# Designing a nanobody against a DUF2867 protein

The target is a DUF2867 domain-containing protein from the FCB group of bacteria.

Target sequence: MSSTEEAAPSTKPSVDEWLPHFDVESAHQITIEAPNQTVYDATRGLYLSDSRIIRCLFRLRGLPTSALNLEGLNQLHFKPLVEEPPNRYVLGLAGQFWTPSGHLLDFDPKGLQSLDPPGFAKAIWSFEIEAVTSASGVFRTMTRVHCADEGARRSFRRYWRFIGPFSGLIRRRMLHLIKKSAERAGHE

Starting nanobody, numbered sequentially like the target: QVQLVESGGGSVQPGESLRLSCQASGRTFRILFMAWYRQAPGKQRELVARIFSDGDTEYGDSAWGRFTISRDNTRNTVYLQMTSLNVEDTAVYYCNGAFLFEDPDEGSGDYWGRGTQVTVSS

Here is the predicted structure of the unmutated complex.
């Protein structure tokens, strides 16, 4: 495994490292009054299943709602690309996101760059935490999507036109839940 | 790595049928999907059919109702049964597949065969 001290130039967003060419990018951030490790732990343990809106959206996608945390998403082929506590957690996926099942491919993280089959898309979902003080930091989440060919791109654009606003809603809800969880743990 | 070898191409008359096959060979792997594409002279490569590991299928517009994709998992082989062929089906037909290797250093990847010519002419 080529995990690396040379990957230490973590001043660049992880999405630039893993998926520099893309068709869609979105970014969200929030300030959290808690130490980075506490925020990281809250991110890894986040349960989204308590949100009726998120459960409904997952059911419309044909996805199981029992695995609505980041660790459970690994079982649905959301593969961890980077696990660097307390600062970075990055997930990758490949599939046909515009289909009901998603046609998510089971891939090895080392092979994500070389896996670019026509008719499919790849995505990166990153969580990065930058400390401001020992008890406060900025939590950033980013998503990038790369479509392998024009056919996949057209399909993804139609899909994203209807789903994109809801994806933003999910991310903002997620940030709020992580903030609440991390700040509550920091006071206890 | 994986090698994809197509066979079954040839020349036929309009209205006839052909069956293409593509066999995947190489190190130990799991098939994610296999597919047929085609490229006619001067045209862009287009999807004809794809079959996923769970058996779900996807067809291109030109194949609807006339072509059927199937597989034989014991031989790692995918077939394209083409019926009611016409001159517009003349093209090089390419096998494509995506695979996950047991060796974690190999990871995953997608591969193409060299293609097989199908010619429909009167």
């Amino acid at each position: 495994m080529s995990s690396t001290e040379e990957a230490a130039p973590s001043t660049k967003p992880s999405v630039d490292e893993w998926l520099p060419h893309f068709d869609v990018e979105s970014a969200h951030q929030i300030t959290i009054e808690a130490p980075n490790q506490t925020v990281y732990d809250a991110t890894r343990g986040l349960y989204l299943s308590d949100s009726r809106i998120i459960r409904c959206l997952f059911r419309l996608r044909g996805l199981p709602t029992s695995a609505l945390n980041l660790e459970g998403l690994n079982q649905l082929h959301f593969k961890p690309l980077v696990e660097e506590p307390p600062n970075r957690y990055v997930l990758g996926l490949a599939g046909q996101f515009w289909t009901p099942s998603g046609h998510l491919l089971d891939f090895d993280p080392k092979g994500l760059q070389s896996l670019d089959p026509p008719g499919f898309a790849k995505a990166i979902w990153s969580f990065e935490i930058e400390a401001v003080t020992s008890a406060s930091g900025v939590f950033r989440t980013m998503t990038r999507v790369h479509c392998a060919d024009e056919g996949a791109r057209r399909s993804f654009r139609r899909y994203w036109r209807f789903i994109g606003p809801f994806s933003g809603l999910i991310r903002r809800r997620m940030l709020h839940l992580i903030k609440k969880s991390a700040e509550r743990a920091g006071h206890e | 790595q994986v090698q994809l070898v197509e066979s079954g191409g040839g020349s036929v008359q309009p209205g006839e049928s052909l069956r293409l096959s593509c066999q995947a060979s190489g190190r130990t792997f799991r098939i994610l999907f296999m597919a047929w594409y085609r490229q006619a002279p001067g045209k862009q490569r287009e999807l004809v059919a794809r079959i996923f590991s769970d058996g779900d299928t996807e067809y291109g517009d030109s194949a609807w109702g006339r072509f059927t994709i199937s597989r034989d998992n014991t031989r790692n082989t995918v077939y394209l049964q083409m019926t009611s062929l016409n001159v517009e089906d003349t093209a090089v037909y390419y096998c494509n597949g995506a695979f996950l290797f047991e060796d974690p250093d190999e990871g995953s990847g997608d591969y193409w065969g060299r293609g097989t010519q199908v010619t429909v002419s009167s």

Every structure and binding outcome here comes from computation, not experiment.

## Mutant 1

Q: The binder's CDR1 residue F33 packs against target L105, P117 and F120, while its CDR3 residue D105 forms a salt bridge with target K110. With F to V at position 33 and D to T at position 105, is predicted binding stronger or weaker?

A: Much weaker, so the starting design remains the incumbent. No reliable pose emerges. Valine may underfill the hydrophobic contact, but the two changes cannot be separated here.

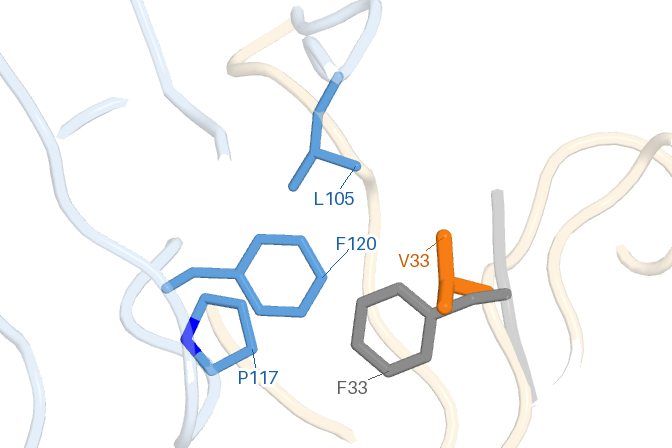
F to V at position 33 near target L105, P117 and F120, with the old side chain gray, the new orange and the target blue. Only one of the repeated predictions is pictured each time, with dashes for its possible hydrogen bonds; a bond that most other predictions lack is treated as absent in the text.

## Mutant 2

Q: Binder S108, in CDR3, rests against target F107 and hydrogen-bonds through its backbone to target S114. Does S to E at position 108 gain or lose predicted affinity?

A: It loses a great deal, and the placement becomes uncertain. Glutamate may be too long, or repelled by the target's nearby D108.

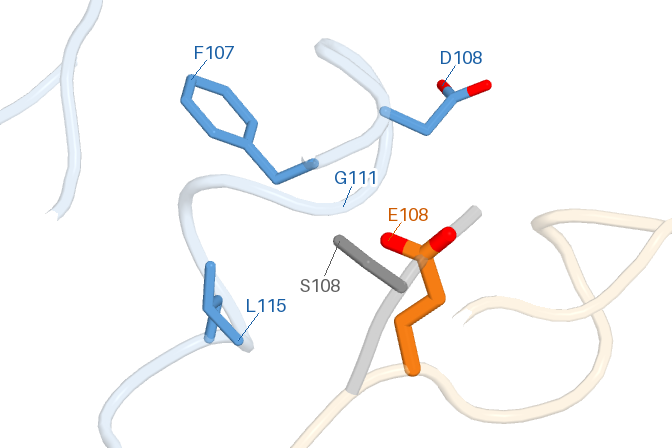
S to E at position 108, with target F107, D108, G111 and L115.

## Mutant 3

Q: How would F to L at position 33 alone, against target L105, P117 and F120, alter the modelled interaction?

A: It would weaken it sharply, leaving no dependable pose. Leucine is still hydrophobic, so the site probably needs the broad, flat ring.

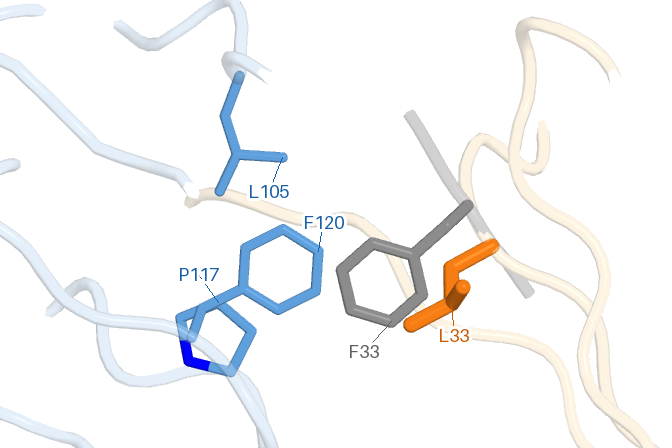
F to L at position 33, with target L105, P117 and F120.

## Mutant 4

Q: The binder's R30, in CDR1, packs against and forms a salt bridge with target D106; F33 fills the hydrophobic contact. With R to T at position 30 and F to V at position 33, is predicted binding worse than the incumbent's?

A: Yes, far worse, with no settled pose. Threonine cannot form the salt bridge, though losing the ring might be enough by itself.

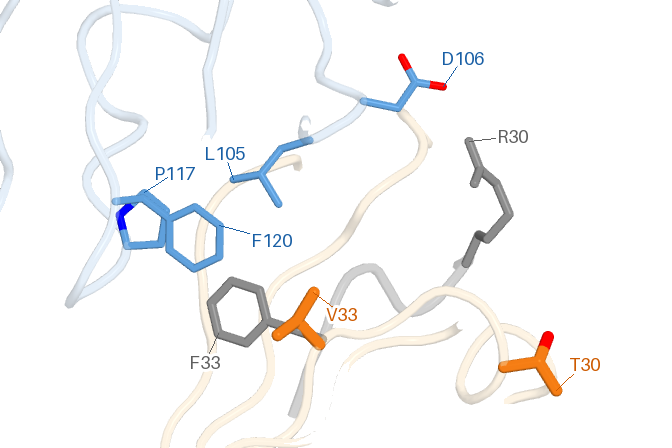
R to T at position 30 and F to V at position 33, with target L105, D106, P117 and F120.

## Mutant 5

Q: Binder F52, in CDR2, lies against target H103 and F120. Is W in place of F at position 52 a good or bad idea for predicted binding?

A: A very bad one. The complex cannot be placed reliably, perhaps because the larger ring does not fit.

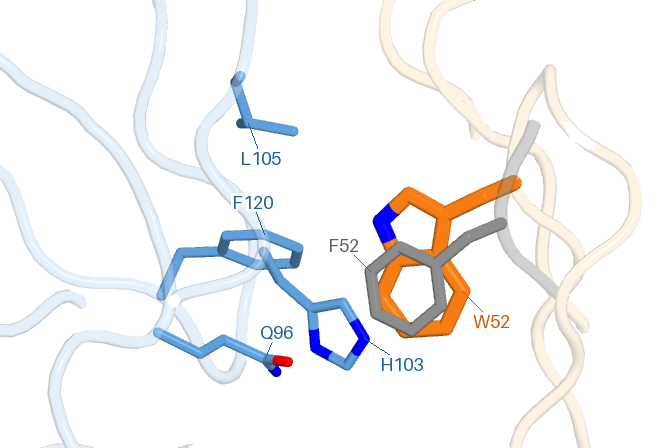
F to W at position 52, with target Q96, H103, L105 and F120.

## Mutant 6

Q: Binder F33 meets target L105, P117 and F120, while P104, in CDR3, grazes target D108 and K110. After F to I at position 33 and P to D at position 104, is computed binding increased, decreased or unchanged?

A: Greatly decreased, without a trustworthy pose. This fits a need for the ring at 33, although the aspartate may contribute.

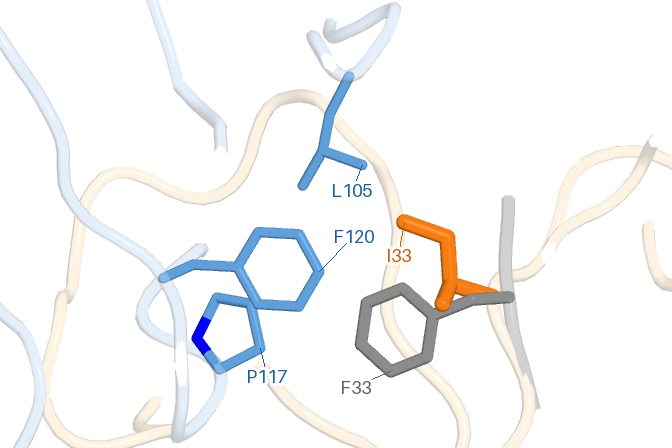
F to I at position 33, with target L105, P117 and F120.

## Mutant 7

Q: Binder S108 contacts target F107 and S114. Does S to H at position 108 make a stronger or weaker predicted binder?

A: Weaker. Histidine keeps those contacts, adds packing with target D108, G111 and L115, and hydrogen-bonds to the D108 backbone. However, binder L32 loses target L105, and binder L100 loses target D106. The extra bulk probably shifts the nanobody.

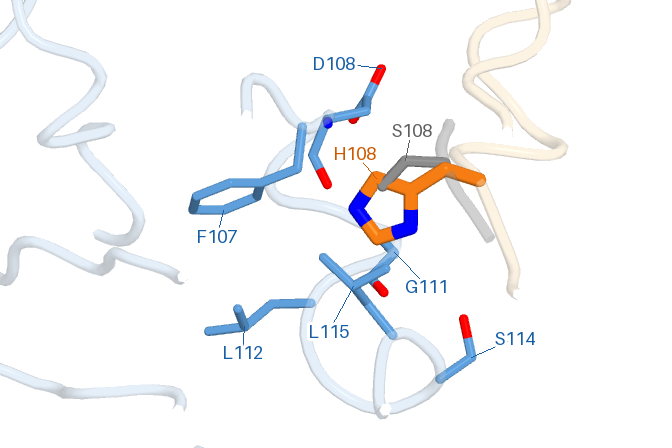
S to H at position 108, with target F107, D108, G111, S114 and L115.

## Mutant 8

Q: Binder F52 lies against target H103 and F120, and S108 against target F107. Do F to G at position 52 and S to D at position 108 gain or lose predicted affinity?

A: They lose heavily, and no convincing pose remains. Removing the ring or putting an acid near target D108 could each be responsible.

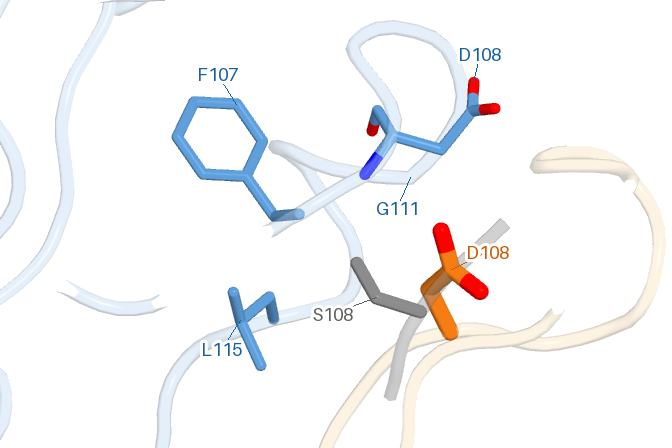
S to D at position 108, with target F107, D108, G111 and L115.

## Mutant 9

Q: Binder E58, in CDR2, hydrogen-bonds to target Q96. What would E to T at position 58 do to the modelled interaction?

A: It would strengthen it, making this the new incumbent. Threonine gives up the hydrogen bond and only brushes target H103. The contacts do not explain the gain, though a short, neutral side chain may be easier to accommodate.

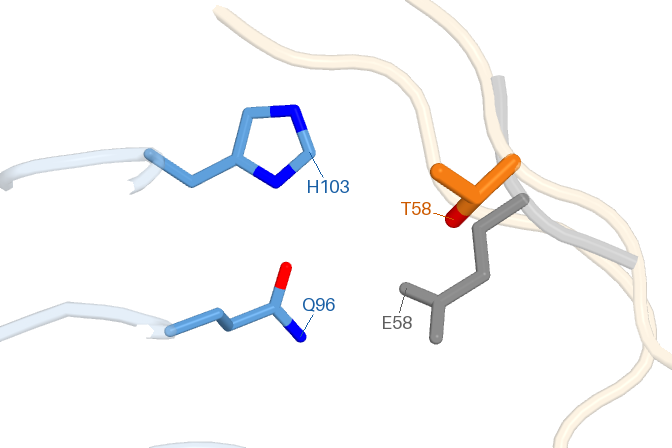
E to T at position 58, with target Q96 and H103.

## Mutant 10

Q: Binder P104 grazes target D108 and K110, and binder D105 pairs with K110. With P to Q at position 104 and D to G at position 105, is predicted binding worse than the incumbent's?

A: No, it is better, and both changes carry forward. Q104 has no consistent contact, and G105 just reaches target K110. The salt bridge appears dispensable. A more flexible CDR3 may settle better, but neither change can be credited alone.

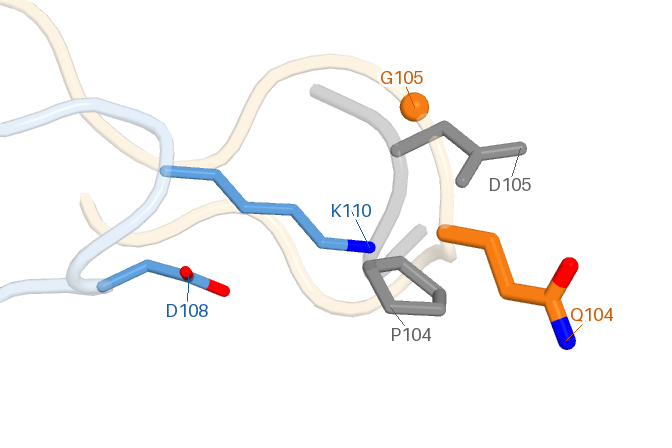
P to Q at position 104 and D to G at position 105, with target D108 and K110.

## Mutant 11

Q: Binder R30 pairs with target D106, and L100, in CDR3, now packs against target F107 and D108. Are R to P at position 30 and L to E at position 100 good or bad for predicted binding?

A: Very bad, with no reliable pose. Proline removes the salt bridge and constrains the backbone, while glutamate brings negative charge to an acidic stretch. Either could explain the drop.

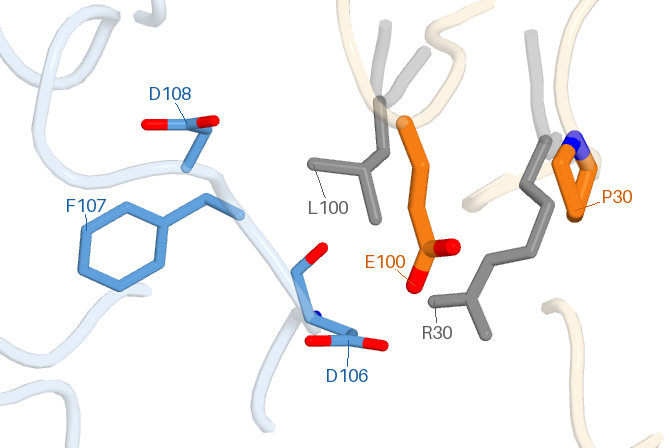
R to P at position 30 and L to E at position 100, with target D106, F107 and D108.

## Mutant 12

Q: Binder D110, in CDR3, hydrogen-bonds to the backbone of target D116 and packs against P117. Does D to F at position 110 increase, decrease or preserve computed binding?

A: It decreases it greatly. The ring touches target P117 and P118, but the hydrogen bond disappears, and the binder's framework Y37 stops packing against P118. Added hydrophobic surface apparently cannot repay those losses.

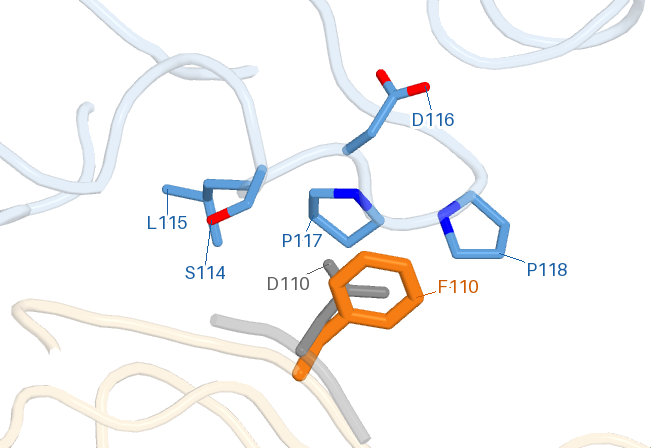
D to F at position 110, with target D116, P117 and P118.

## Mutant 13

Q: In the incumbent, binder F52 touches target H103, L105 and F120. In this setting, does F to W at position 52 give stronger or weaker predicted binding?

A: Much weaker, again without a dependable pose. The changes accepted elsewhere seem to make no room for tryptophan.

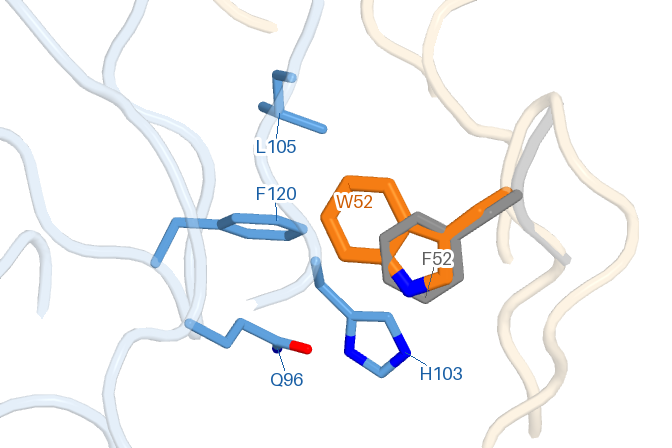
F to W at position 52, with target H103, L105 and F120.

## Mutant 14

Q: At that same contact with target H103, L105 and F120, does F to R at position 52 gain or lose predicted affinity?

A: It loses a lot, and the placement is uncertain. A flexible, charged side chain probably suits this largely nonpolar patch poorly.

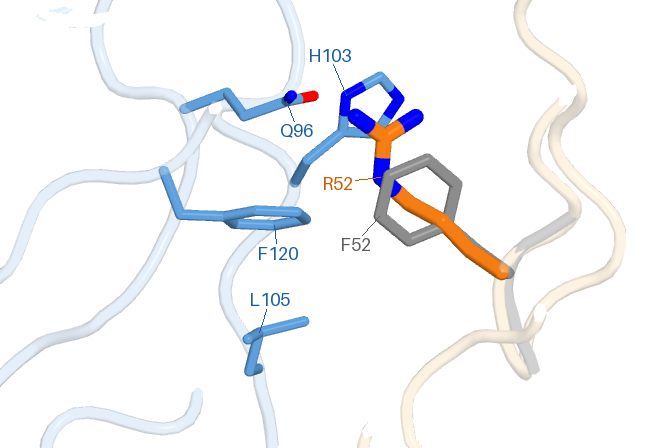
F to R at position 52, with target H103, L105 and F120.

## Mutant 15

Q: Binder L32, in CDR1, nestles against target L105 and D106. How would L to H at position 32 affect the modelled interaction?

A: It would weaken it severely, with no settled pose. A rigid, polar ring probably cannot reproduce leucine's fit.

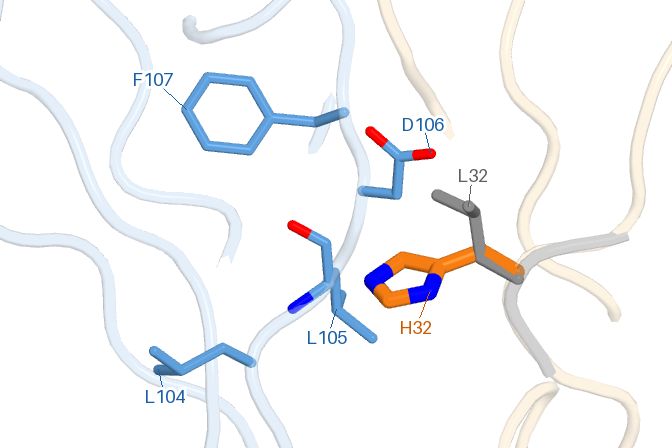
L to H at position 32, with target L104, L105, D106 and F107.

## Mutant 16

Q: Binder E106, in CDR3, makes no consistent target contact. With E to G at position 106, is predicted binding worse than the incumbent's?

A: No, it is better, and this becomes the incumbent. Glycine only skims target D108. Removing a negative charge near that aspartate may help, as may a more pliable loop.

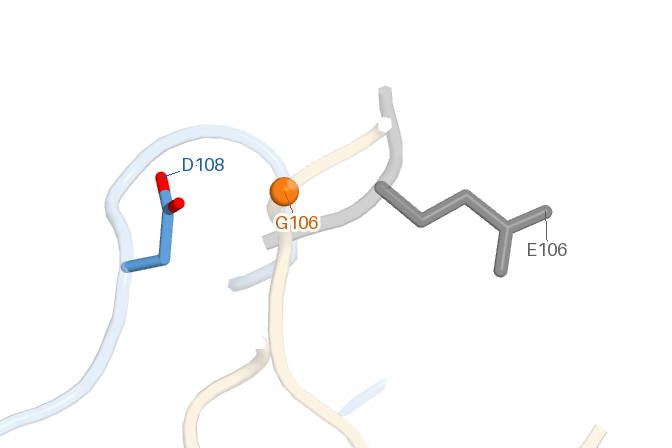
E to G at position 106, with target D108.

## Mutant 17

Q: Binder L100 leans on target F107 and D108. Is L to Y at position 100 good or bad for predicted binding?

A: Neither, really. It holds about steady, and the incumbent stays. Tyrosine meets the same residues, suggesting room for a larger side chain but little reward.

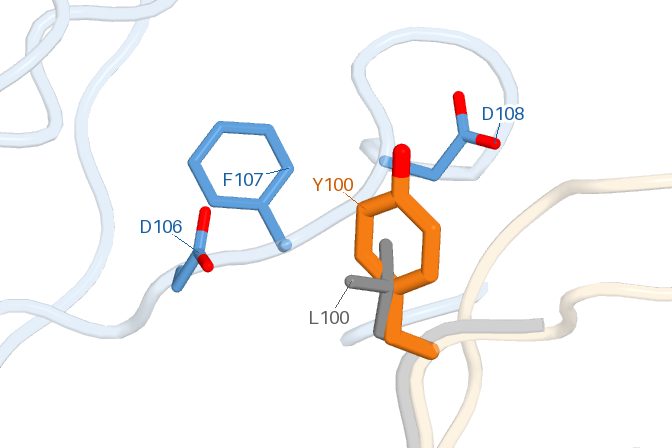
L to Y at position 100, with target D106, F107 and D108.

## Mutant 18

Q: Binder F52 contacts target H103 and F120, while G107, in CDR3, makes a backbone hydrogen bond to target D108. After F to H at position 52 and G to L at position 107, is computed binding increased, decreased or unchanged?

A: Greatly decreased, so the incumbent stays. Both positions keep their contacts and leucine adds target K110, but binder Y37 loses its hydrogen bond to the target's P118 backbone. Histidine's polarity or a stiffer loop could be the cause.

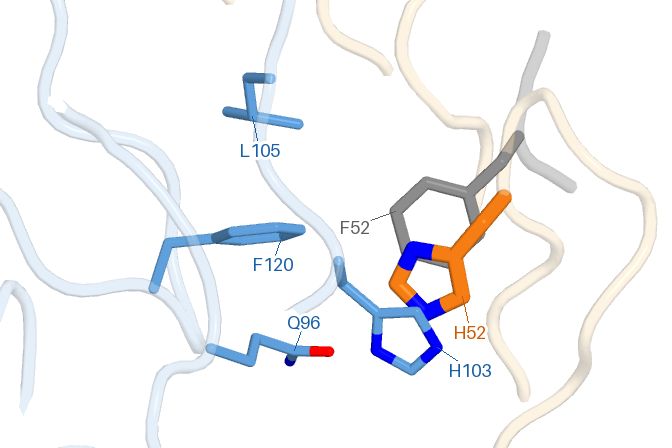
F to H at position 52, with target H103, L105 and F120.

## What this target wants

The best design is mutant 16, carrying T58, Q104, G105 and G106. It has a confidently modelled interface and is predicted to bind far better than the start.

Its sequence: QVQLVESGGGSVQPGESLRLSCQASGRTFRILFMAWYRQAPGKQRELVARIFSDGDTTYGDSAWGRFTISRDNTRNTVYLQMTSLNVEDTAVYYCNGAFLFEDQGGGSGDYWGRGTQVTVSS

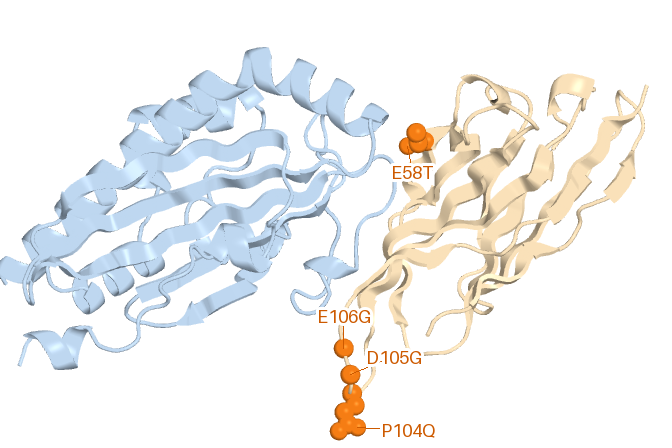
The final complex, with the target pale blue, the binder pale orange and side chains that differ from the start as orange spheres.

The predictions favor phenylalanine at binder positions 33 and 52 and leucine at 32, covering the target's loop surface around H103, L105, P117 and F120. Position 100 accepts leucine or tyrosine against target F107. Position 108 does best with small serine, and 110 with aspartate reaching the target's D116 backbone.

Around this core, the favored design keeps binder R30 paired with target D106, D56 bonded to target H103, and G107 bonded to target D108. Framework Y37 and W112, with CDR2's R50, hold target P118. These contacts were not tested in isolation.

The predicted gains come at the edges, from threonine at 58 and a less acidic, glycine-rich CDR3 tip. The predictions argue against replacing the core phenylalanines, adding bulk or negative charge at 108, or trading the hydrogen bond at 110 for a hydrophobic ring.